# Substitutions in a minibinder against a PadR-domain protein

The target was the transcription regulator PadR N-terminal domain-containing protein from Alphaproteobacteria.

Target sequence: MRLLVLAMLAETPRHGYEIIKAIEERFGGSYSPSPGVIYPTLAWLDDMGYAVVEAESGARKRYRVTPEGEAFLTANRAAADDLLARGAHGEGGRRPDMPPPVLRAMENLKLAMRLRLRTGPLDETAAEAIASALDAAALAVERSR

Starting binder sequence: GMSLDEFYERQEARYDARWAVVERGIEEAGDRLSEEDVYDITERAGAEIQRRFRANIKAWRAA

In silico complex, binder last:
């Protein structure tokens, strides 16, 4: 995400909302990053000196890539191009369109499971509760037609 | 303990879940909100997320 956001800023200065829309458009509408991911990423880029607020009006901050940010992006160009290609590629990896709310929910579930497993193994009761919730979600997906 | 990358991922998950609540409110309001209204709501929520994120990072580094 950090490289992707930085690449968007290297094209033109943008507000956080505009970065979200630019990524969504670049990925053909099939992926829209959450503000919960984008805004911390922007804070991190600013703290590292890779991006800077060039204008501010109320809560709206427009970011601009710095020379250090451009150097970082250039040093990681292959990885950045890979990220952009995965979203826009039609021949080797086009995926069915999935609505952004569904994508965000799946990513939240993945992270929750990863963090839970890091605190310790699942006992039988916890495993059954999680499995039951996932089975219910699968049924709801099937009924959604 | 927790690595810096793990700390960032935990913070991102927290703010992503918080945004889901805001997004549901936007959807429930439907066409009563303009695109400019959604823009403003998103930027305000983003500014709050950034303030909390920076405070959490500072507290974590001081620990």
């Amino acid at each position: 995400m950090r490289l992707l956001v930085l690449a968007m800023l290297a094209e033109t200065p943008r507000h956080g909302y505009e970065i979200i829309k630019a990524i969504e458009e670049r990925f053909g509408g099939s992926y829209s990053p959450s503000p919960g991911v984008i805004y911390p990423t922007l804070a991190w880029l600013d703290d590292m000196g890779y991006a800077v607020v060039e204008a501010e009006s109320g809560a709206r901050k427009r970011y601009r890539v710095t020379p250090e940010g451009e150097a970082f992006l250039t040093a990681n160009r292959a990885a950045a191009d890979d990220l952009l290609a995965r979203g826009a590629h039609g021949e080797g990896g086009r995926r069915p369109d999935m609505p952004p709310p569904v994508l965000r929910a799946m990513e939240n579930l993945k992270l929750a499971m990863r963090l839970r497993l890091r605190t310790g193994p699942l006992d039988e009761t916890a495993a059954e509760a999680i499995a039951s919730a996932l089975d219910a979600a699968a049924l709801a997906v099937e009924r959604s037609r | 303990g927790m690595s810096l990358d793990e700390f960032y991922e935990r913070q991102e998950a927290r703010y992503d879940a918080r945004w889901a609540v805001v997004e549901r409110g936007i959807e429930e309001a439907g066409d009563r909100l303009s695109e400019e209204d959604v823009y403003d709501i998103t930027e305000r929520a983003g500014a709050e997320i950034q303030r909390r994120f920076r405070a959490n990072i500072k507290a974590w580094r001081a620990a």

All structures and changes in binding were computed, not determined by experiment.

## Round 1: Y39Q

Y39Q, in binder helix 2, was predicted to be neutral, so the starting design remained the parent, the best design so far. The tyrosine had hydrogen-bonded to target H15 and packed against H15, Y17, E18 and R60. Glutamine kept only the Y17 and R60 contacts, suggesting that the hydrogen bond was dispensable.

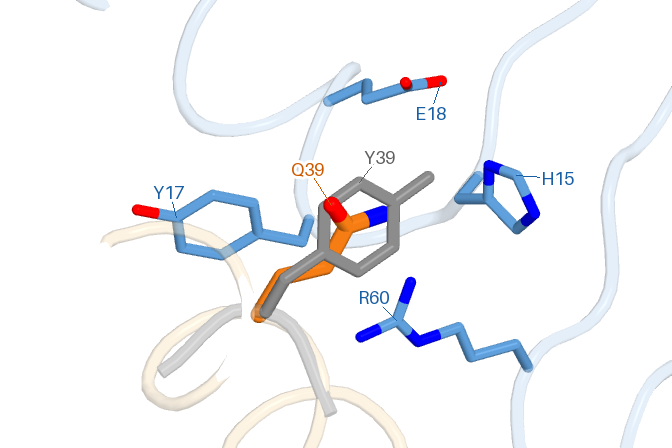
Y39Q overlaid, with the old side chain gray, the new one orange and target H15, Y17, E18 and R60 blue. These views use one predicted model apiece and draw its polar contacts as dashes; the description keeps to bonds found in a majority of the models.

## Round 2: E35W+G46Q

The helix 2 pair E35W+G46Q ranked lower and was dropped. In the parent, E35 hydrogen-bonded to target Y17 and G46 grazed target Y39. The variant could not be placed reliably on the target, and neither substitution could be blamed individually.

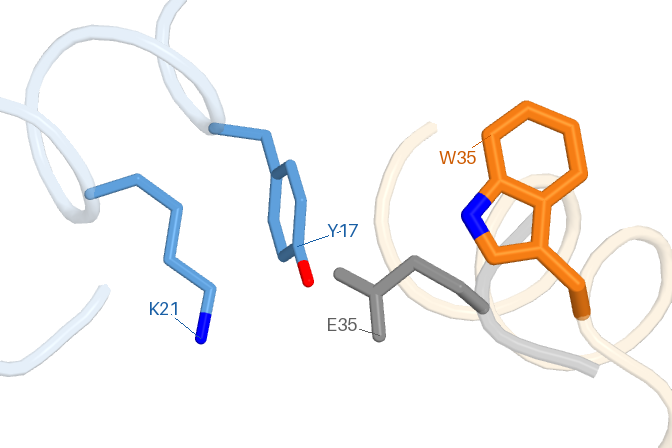
E35W superimposed on the parent's pose, near target Y17 and K21.

## Round 3: Y15M

Predicted binding was stronger with Y15M, in helix 1, and this variant became the parent. Like tyrosine, methionine lay against target G36 and P40, where a flexible chain may have fitted more easily than a ring. Elsewhere, binder R54 gained a hydrogen bond to the target's A43 backbone, while binder E35 lost its bond to Y17.

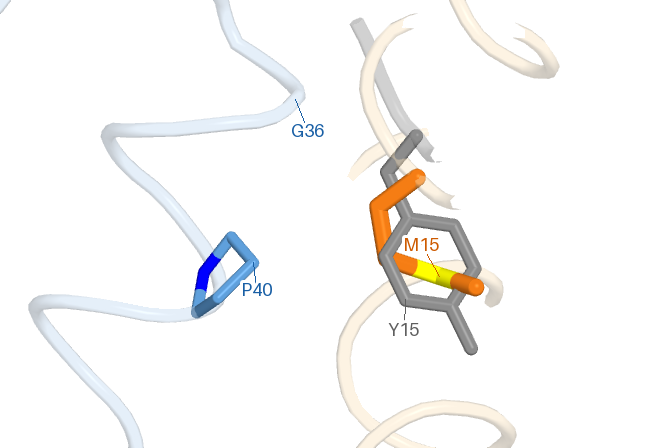
Y15M beside target G36 and P40.

## Round 4: F53I

F53I, in helix 2, ranked about level with the parent and was not kept. Both side chains contacted target P40, which apparently accepted either hydrophobic shape. Binder D5 and Y8 gained contacts while R54 lost its packing against target A43, changes that may have offset each other.

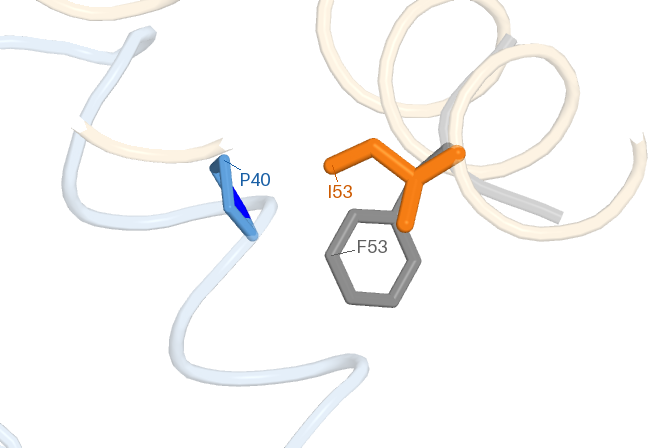
Overlay of F53I at target P40.

## Round 5: M15Q+D40W

M15Q+D40W, spanning both helices, was predicted to be deleterious and was discarded. The parent's M15 had covered target G36 and P40, and its D40 had formed a salt bridge with target R60. Losing either the nonpolar contact or the charge pair could have mattered, but the variant's position was too uncertain to tell.

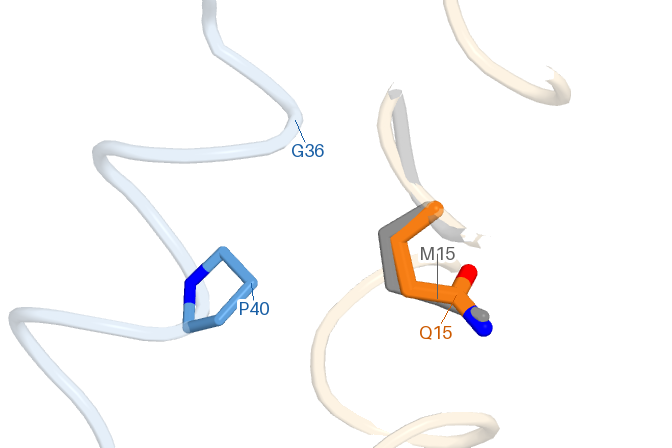
M15Q placed on the parent's pose, with target G36 and P40.

## Round 6: G46V

G46V, in helix 2, ranked far lower and was rejected. Glycine had only brushed target Y39, and the valine variant yielded no dependable complex. The helix probably approached the target too closely here to admit a bulky side chain, which would also fit the result for E35W+G46Q.

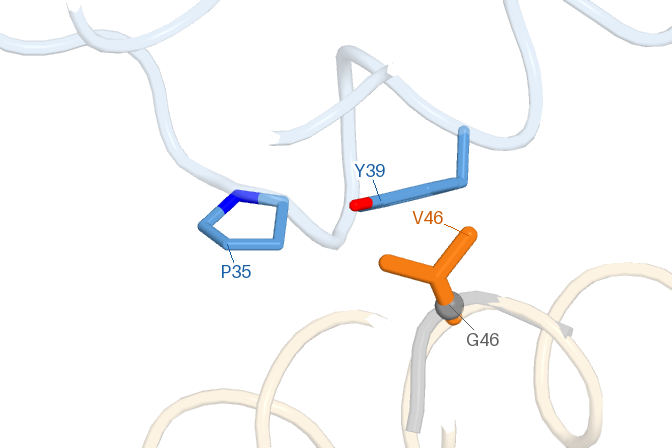
G46V placed on the parent's pose, near target P35 and Y39.

## Round 7: E43D

Shortening a helix 2 side chain through E43D was expected to hurt, and the parent was retained. Glutamate had hydrogen-bonded to the backbone of target G16 and Y17 and to target Y39. Aspartate kept only the last of these bonds, and binder Y39, T42 and R54 each lost a contact. Because the charge was unchanged, reach appeared to matter.

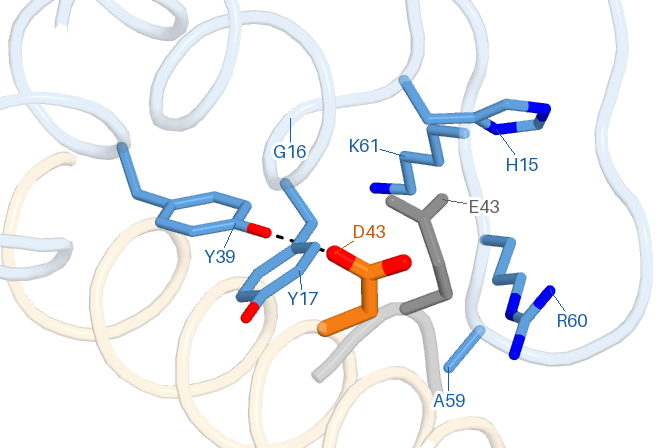
E43D among target H15, G16, Y17, Y39, A59, R60 and K61.

## Round 8: Y8M+Y39F

With Y8M+Y39F, predicted binding was much stronger, and both substitutions were carried forward. In helix 1, Y8 had rested on target W44, whereas M8 only skimmed P40, T41 and W44, and binder L4 now packed against W44. In helix 2, F39 gave up the hydrogen bond to target H15 but extended the packing from Y17 and R60 to H15 and E18. A closer fit at either site could explain the gain, as neither substitution was tested alone.

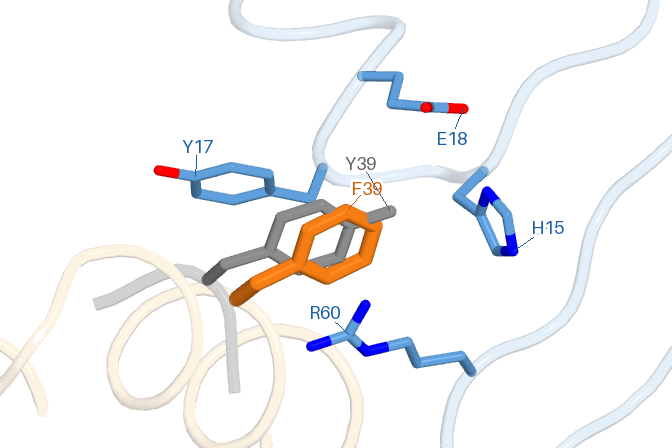
Y39F with target H15, Y17, E18 and R60.

## Round 9: E36D

E36D, in helix 2, left the ranking essentially unchanged and was not adopted. Both acids engaged target R60 through a salt bridge and a backbone hydrogen bond, so length seemed less important here than at binder position 43.

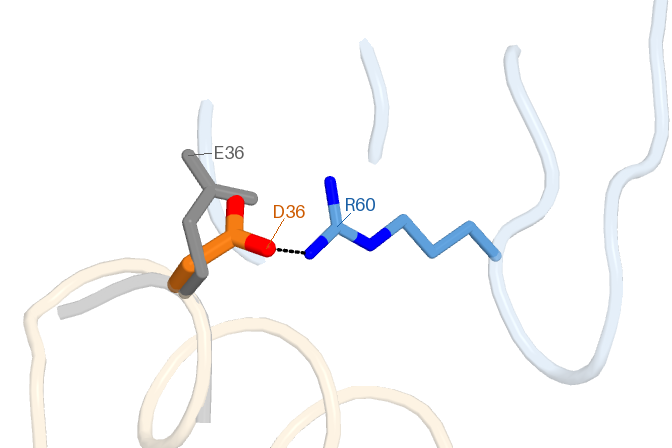
E36D next to target R60.

## Round 10: R44I

The helix 2 substitution R44I was predicted to be neutral and was set aside. Arginine and isoleucine both lay against target A59, a contact that apparently needed no positive charge.

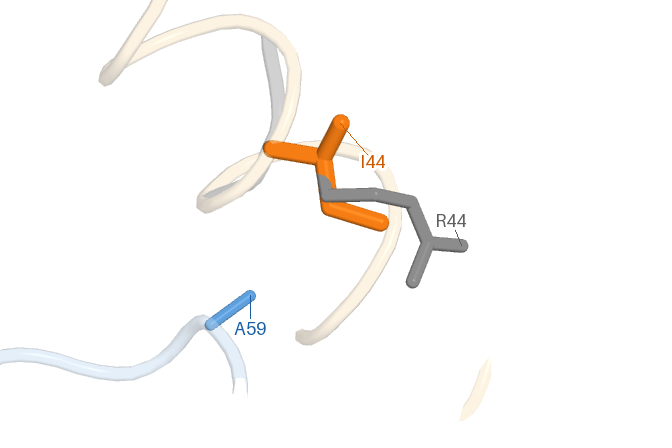
Overlay of R44I at target A59.

## Round 11: F39S

F39S ranked lower, so phenylalanine stayed. Serine still touched target Y17 and hydrogen-bonded to R60, but the ring's packing against H15, E18 and R60 disappeared, as did the salt bridge from binder E36. The new bond probably could not compensate for those losses.

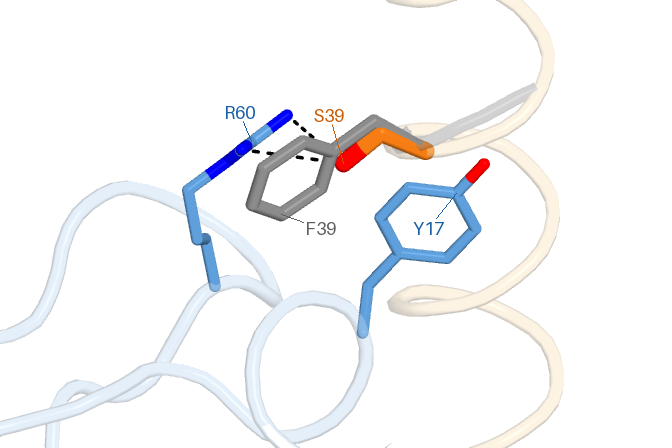
Overlay of F39S with target Y17 and R60.

## Round 12: D16N

D16N, in helix 1, was predicted to be beneficial and entered the parent. Asparagine preserved the hydrogen bond to target S34, and binder M15 regained a contact with P40 lost in round 8. A neutral amide may have suited this site better than an acid, although the residue's own contacts did not show why.

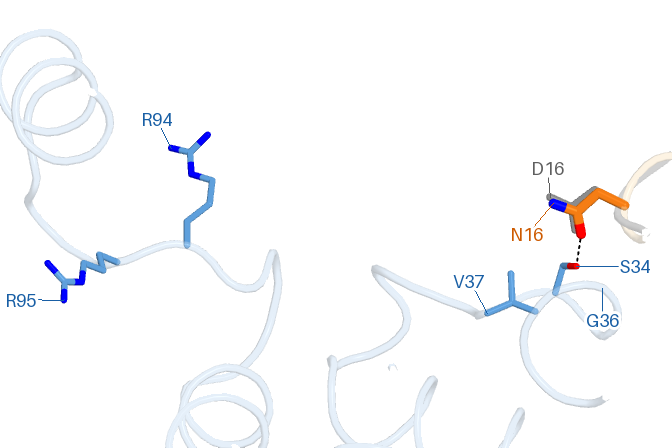
D16N with target S34, G36, V37, R94 and R95.

## Round 13: F53Y

Predicted binding was about the same with F53Y, which was not retained. Both rings packed against target P40, A43 and W44, and the added hydroxyl found no hydrogen-bonding partner on the target.

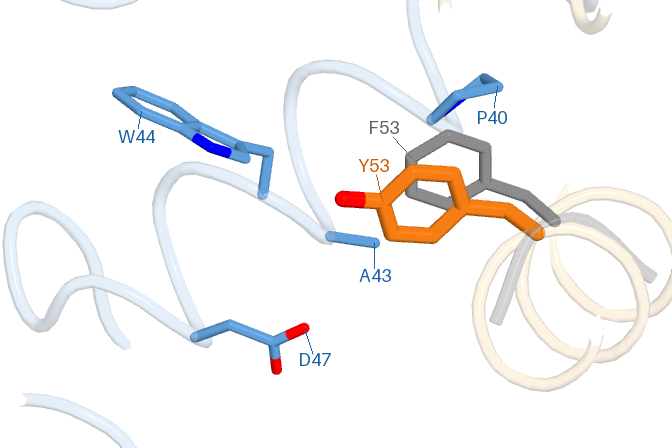
Overlay of F53Y with target P40, A43, W44 and D47.

## Round 14: N16Y

N16Y was predicted to be strongly deleterious and was dropped. Tyrosine leaned on target S34 without the hydrogen bond that both aspartate and asparagine had made. This loop residue of the target seemed to favor a compact polar partner.

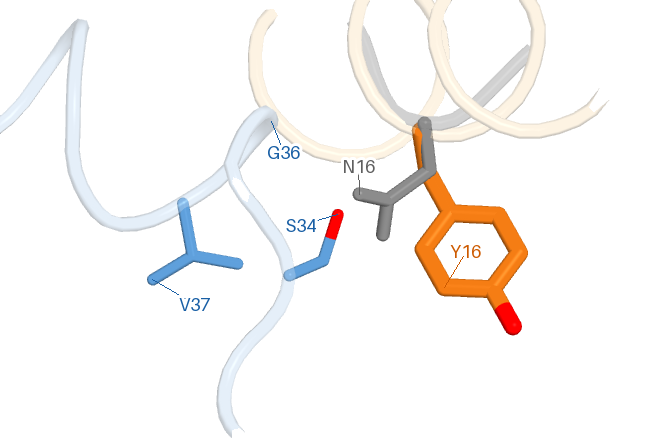
N16Y near target S34, G36 and V37.

## Round 15: F39E+R44E

Predicted binding was weaker with F39E+R44E, and the parent stood. Unlike phenylalanine, E39 hydrogen-bonded to target H15 and formed a salt bridge with R60, but it no longer contacted E18, and binder E36 lost both links to R60. E44 packed against target A59, which R44 had only grazed in this parent. Competition between binder acids for R60 was plausible, though the paired substitutions left the cause open.

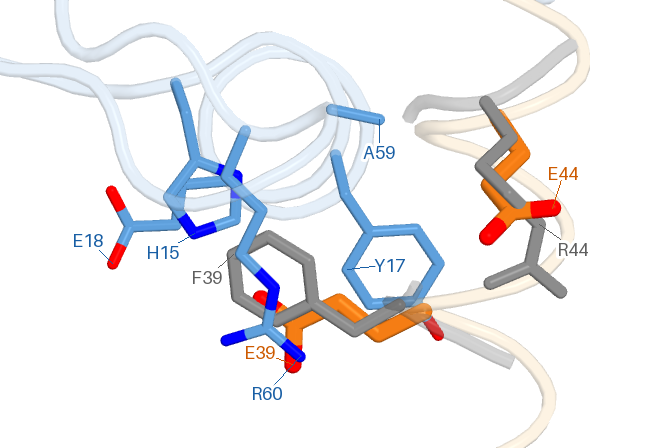
F39E+R44E with target H15, Y17, E18, A59 and R60.

## Round 16: E43K

The charge reversal E43K ranked far lower and was rejected. Glutamate had hydrogen-bonded to target Y39 and the backbone of G16, Y17 and K61, whereas the variant had no well-defined binding position. Lysine cannot accept such bonds and may also have been repelled by target R60 and K61.

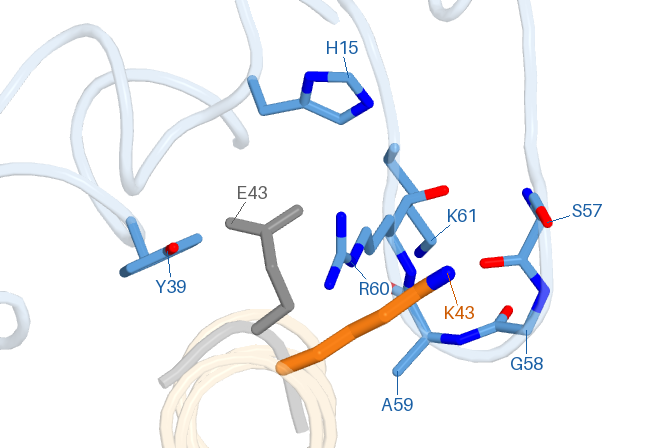
E43K placed on the parent's pose, near target H15, Y39, A59, R60 and K61.

## Round 17: E12Y

E12Y, in helix 1, was expected to help and gave the new parent. Glutamate had contacted only target V37, while tyrosine also reached P40 and hydrogen-bonded to T41. The ring and hydroxyl seemed well matched to this partly nonpolar helix surface. The binder also shifted, bringing its M8 against target W44 and loosening two helix 2 contacts, so the effect may not have been purely local.

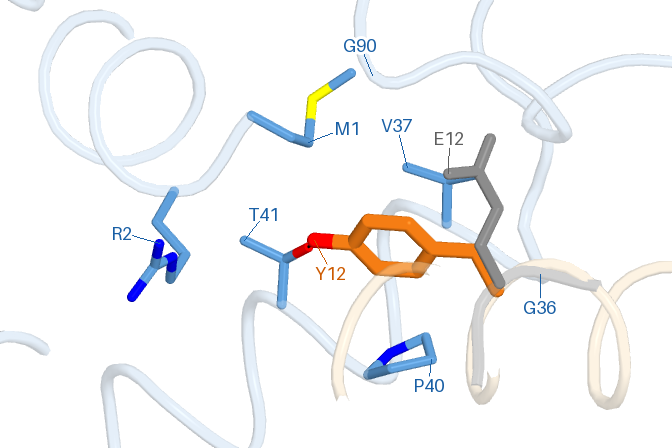
Overlay of E12Y with target residues including V37, P40 and T41.

## Round 18: E36D+R44E

E36D+R44E was predicted to be neutral and was not carried forward. D36 kept both links to target R60, and E44 contacted target A59 as arginine had. This tolerance pointed to F39E as the likelier liability in round 15.

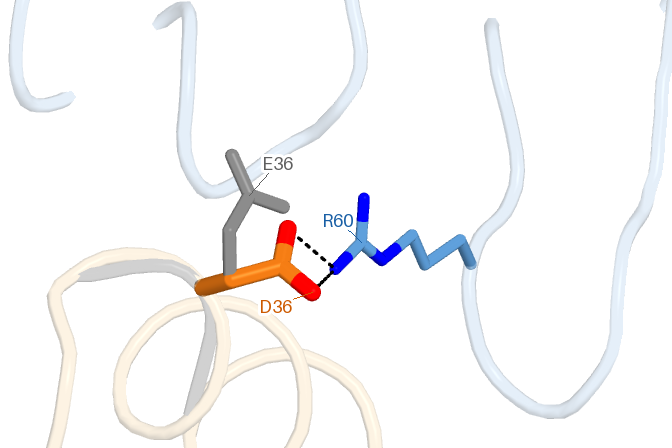
Overlay of E36D at target R60.

## Round 19: R54D

With R54D, in helix 2, predicted binding was much weaker, and the variant was discarded. Arginine had packed against target A43 and formed salt bridges with D46 and D47. Aspartate made no lasting contact, probably because those acids repelled it. The binder shifted, gaining contacts through W19 and E35 but losing those of L4, D5 and M8 with target W44 and R2.

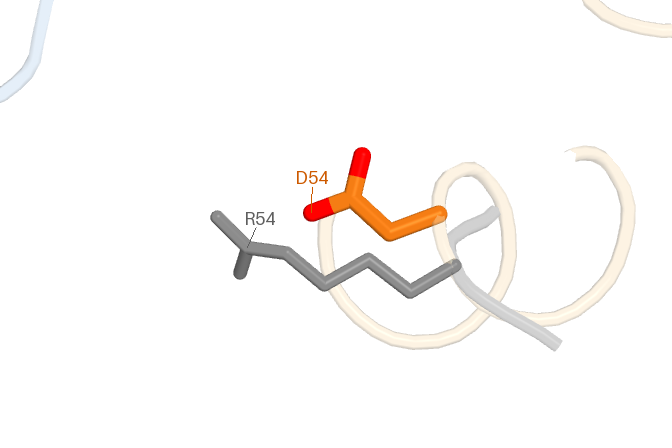
Overlay of R54D, with no target residue near enough to draw.

## Y8M+E12Y+Y15M+D16N+Y39F

The round 17 variant, carrying these five substitutions, was the best overall. It ranked far higher than the starting design, and its interface was predicted with confidence.

Final binder sequence: GMSLDEFMERQYARMNARWAVVERGIEEAGDRLSEEDVFDITERAGAEIQRRFRANIKAWRAA

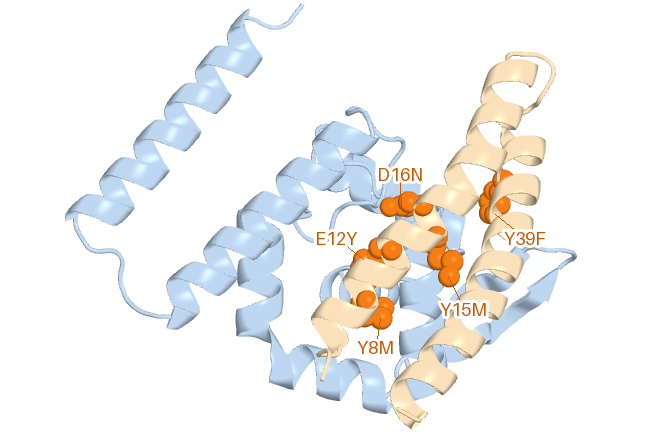
The final complex, with the target pale blue, the binder pale orange and side chains differing from the start as orange spheres.

## What the predictions favored

On binder helix 2, the predictions favored glutamate at 43 to reach the target backbone, arginine at 54 opposite target D46 and D47, and glycine at 46 beside target Y39. Phenylalanine at 39 covered target H15, Y17, E18 and R60, flanked by acids at 36 and 40 that paired with R60. Position 36 accepted either acid, 53 accepted aromatic or branched hydrophobic residues, and 44 tolerated varied chemistry.

On helix 1, they favored tyrosine at 12, methionine at 15 and asparagine at 16 along the target's S34 to T41 stretch, with nonpolar L4 and M8 against target W44.

The binder changes to avoid, by these predictions, were charge reversal at 43 or 54, added bulk at 46 or 16 and, less severely, a shorter acid at 43 or serine, and probably glutamate, at 39.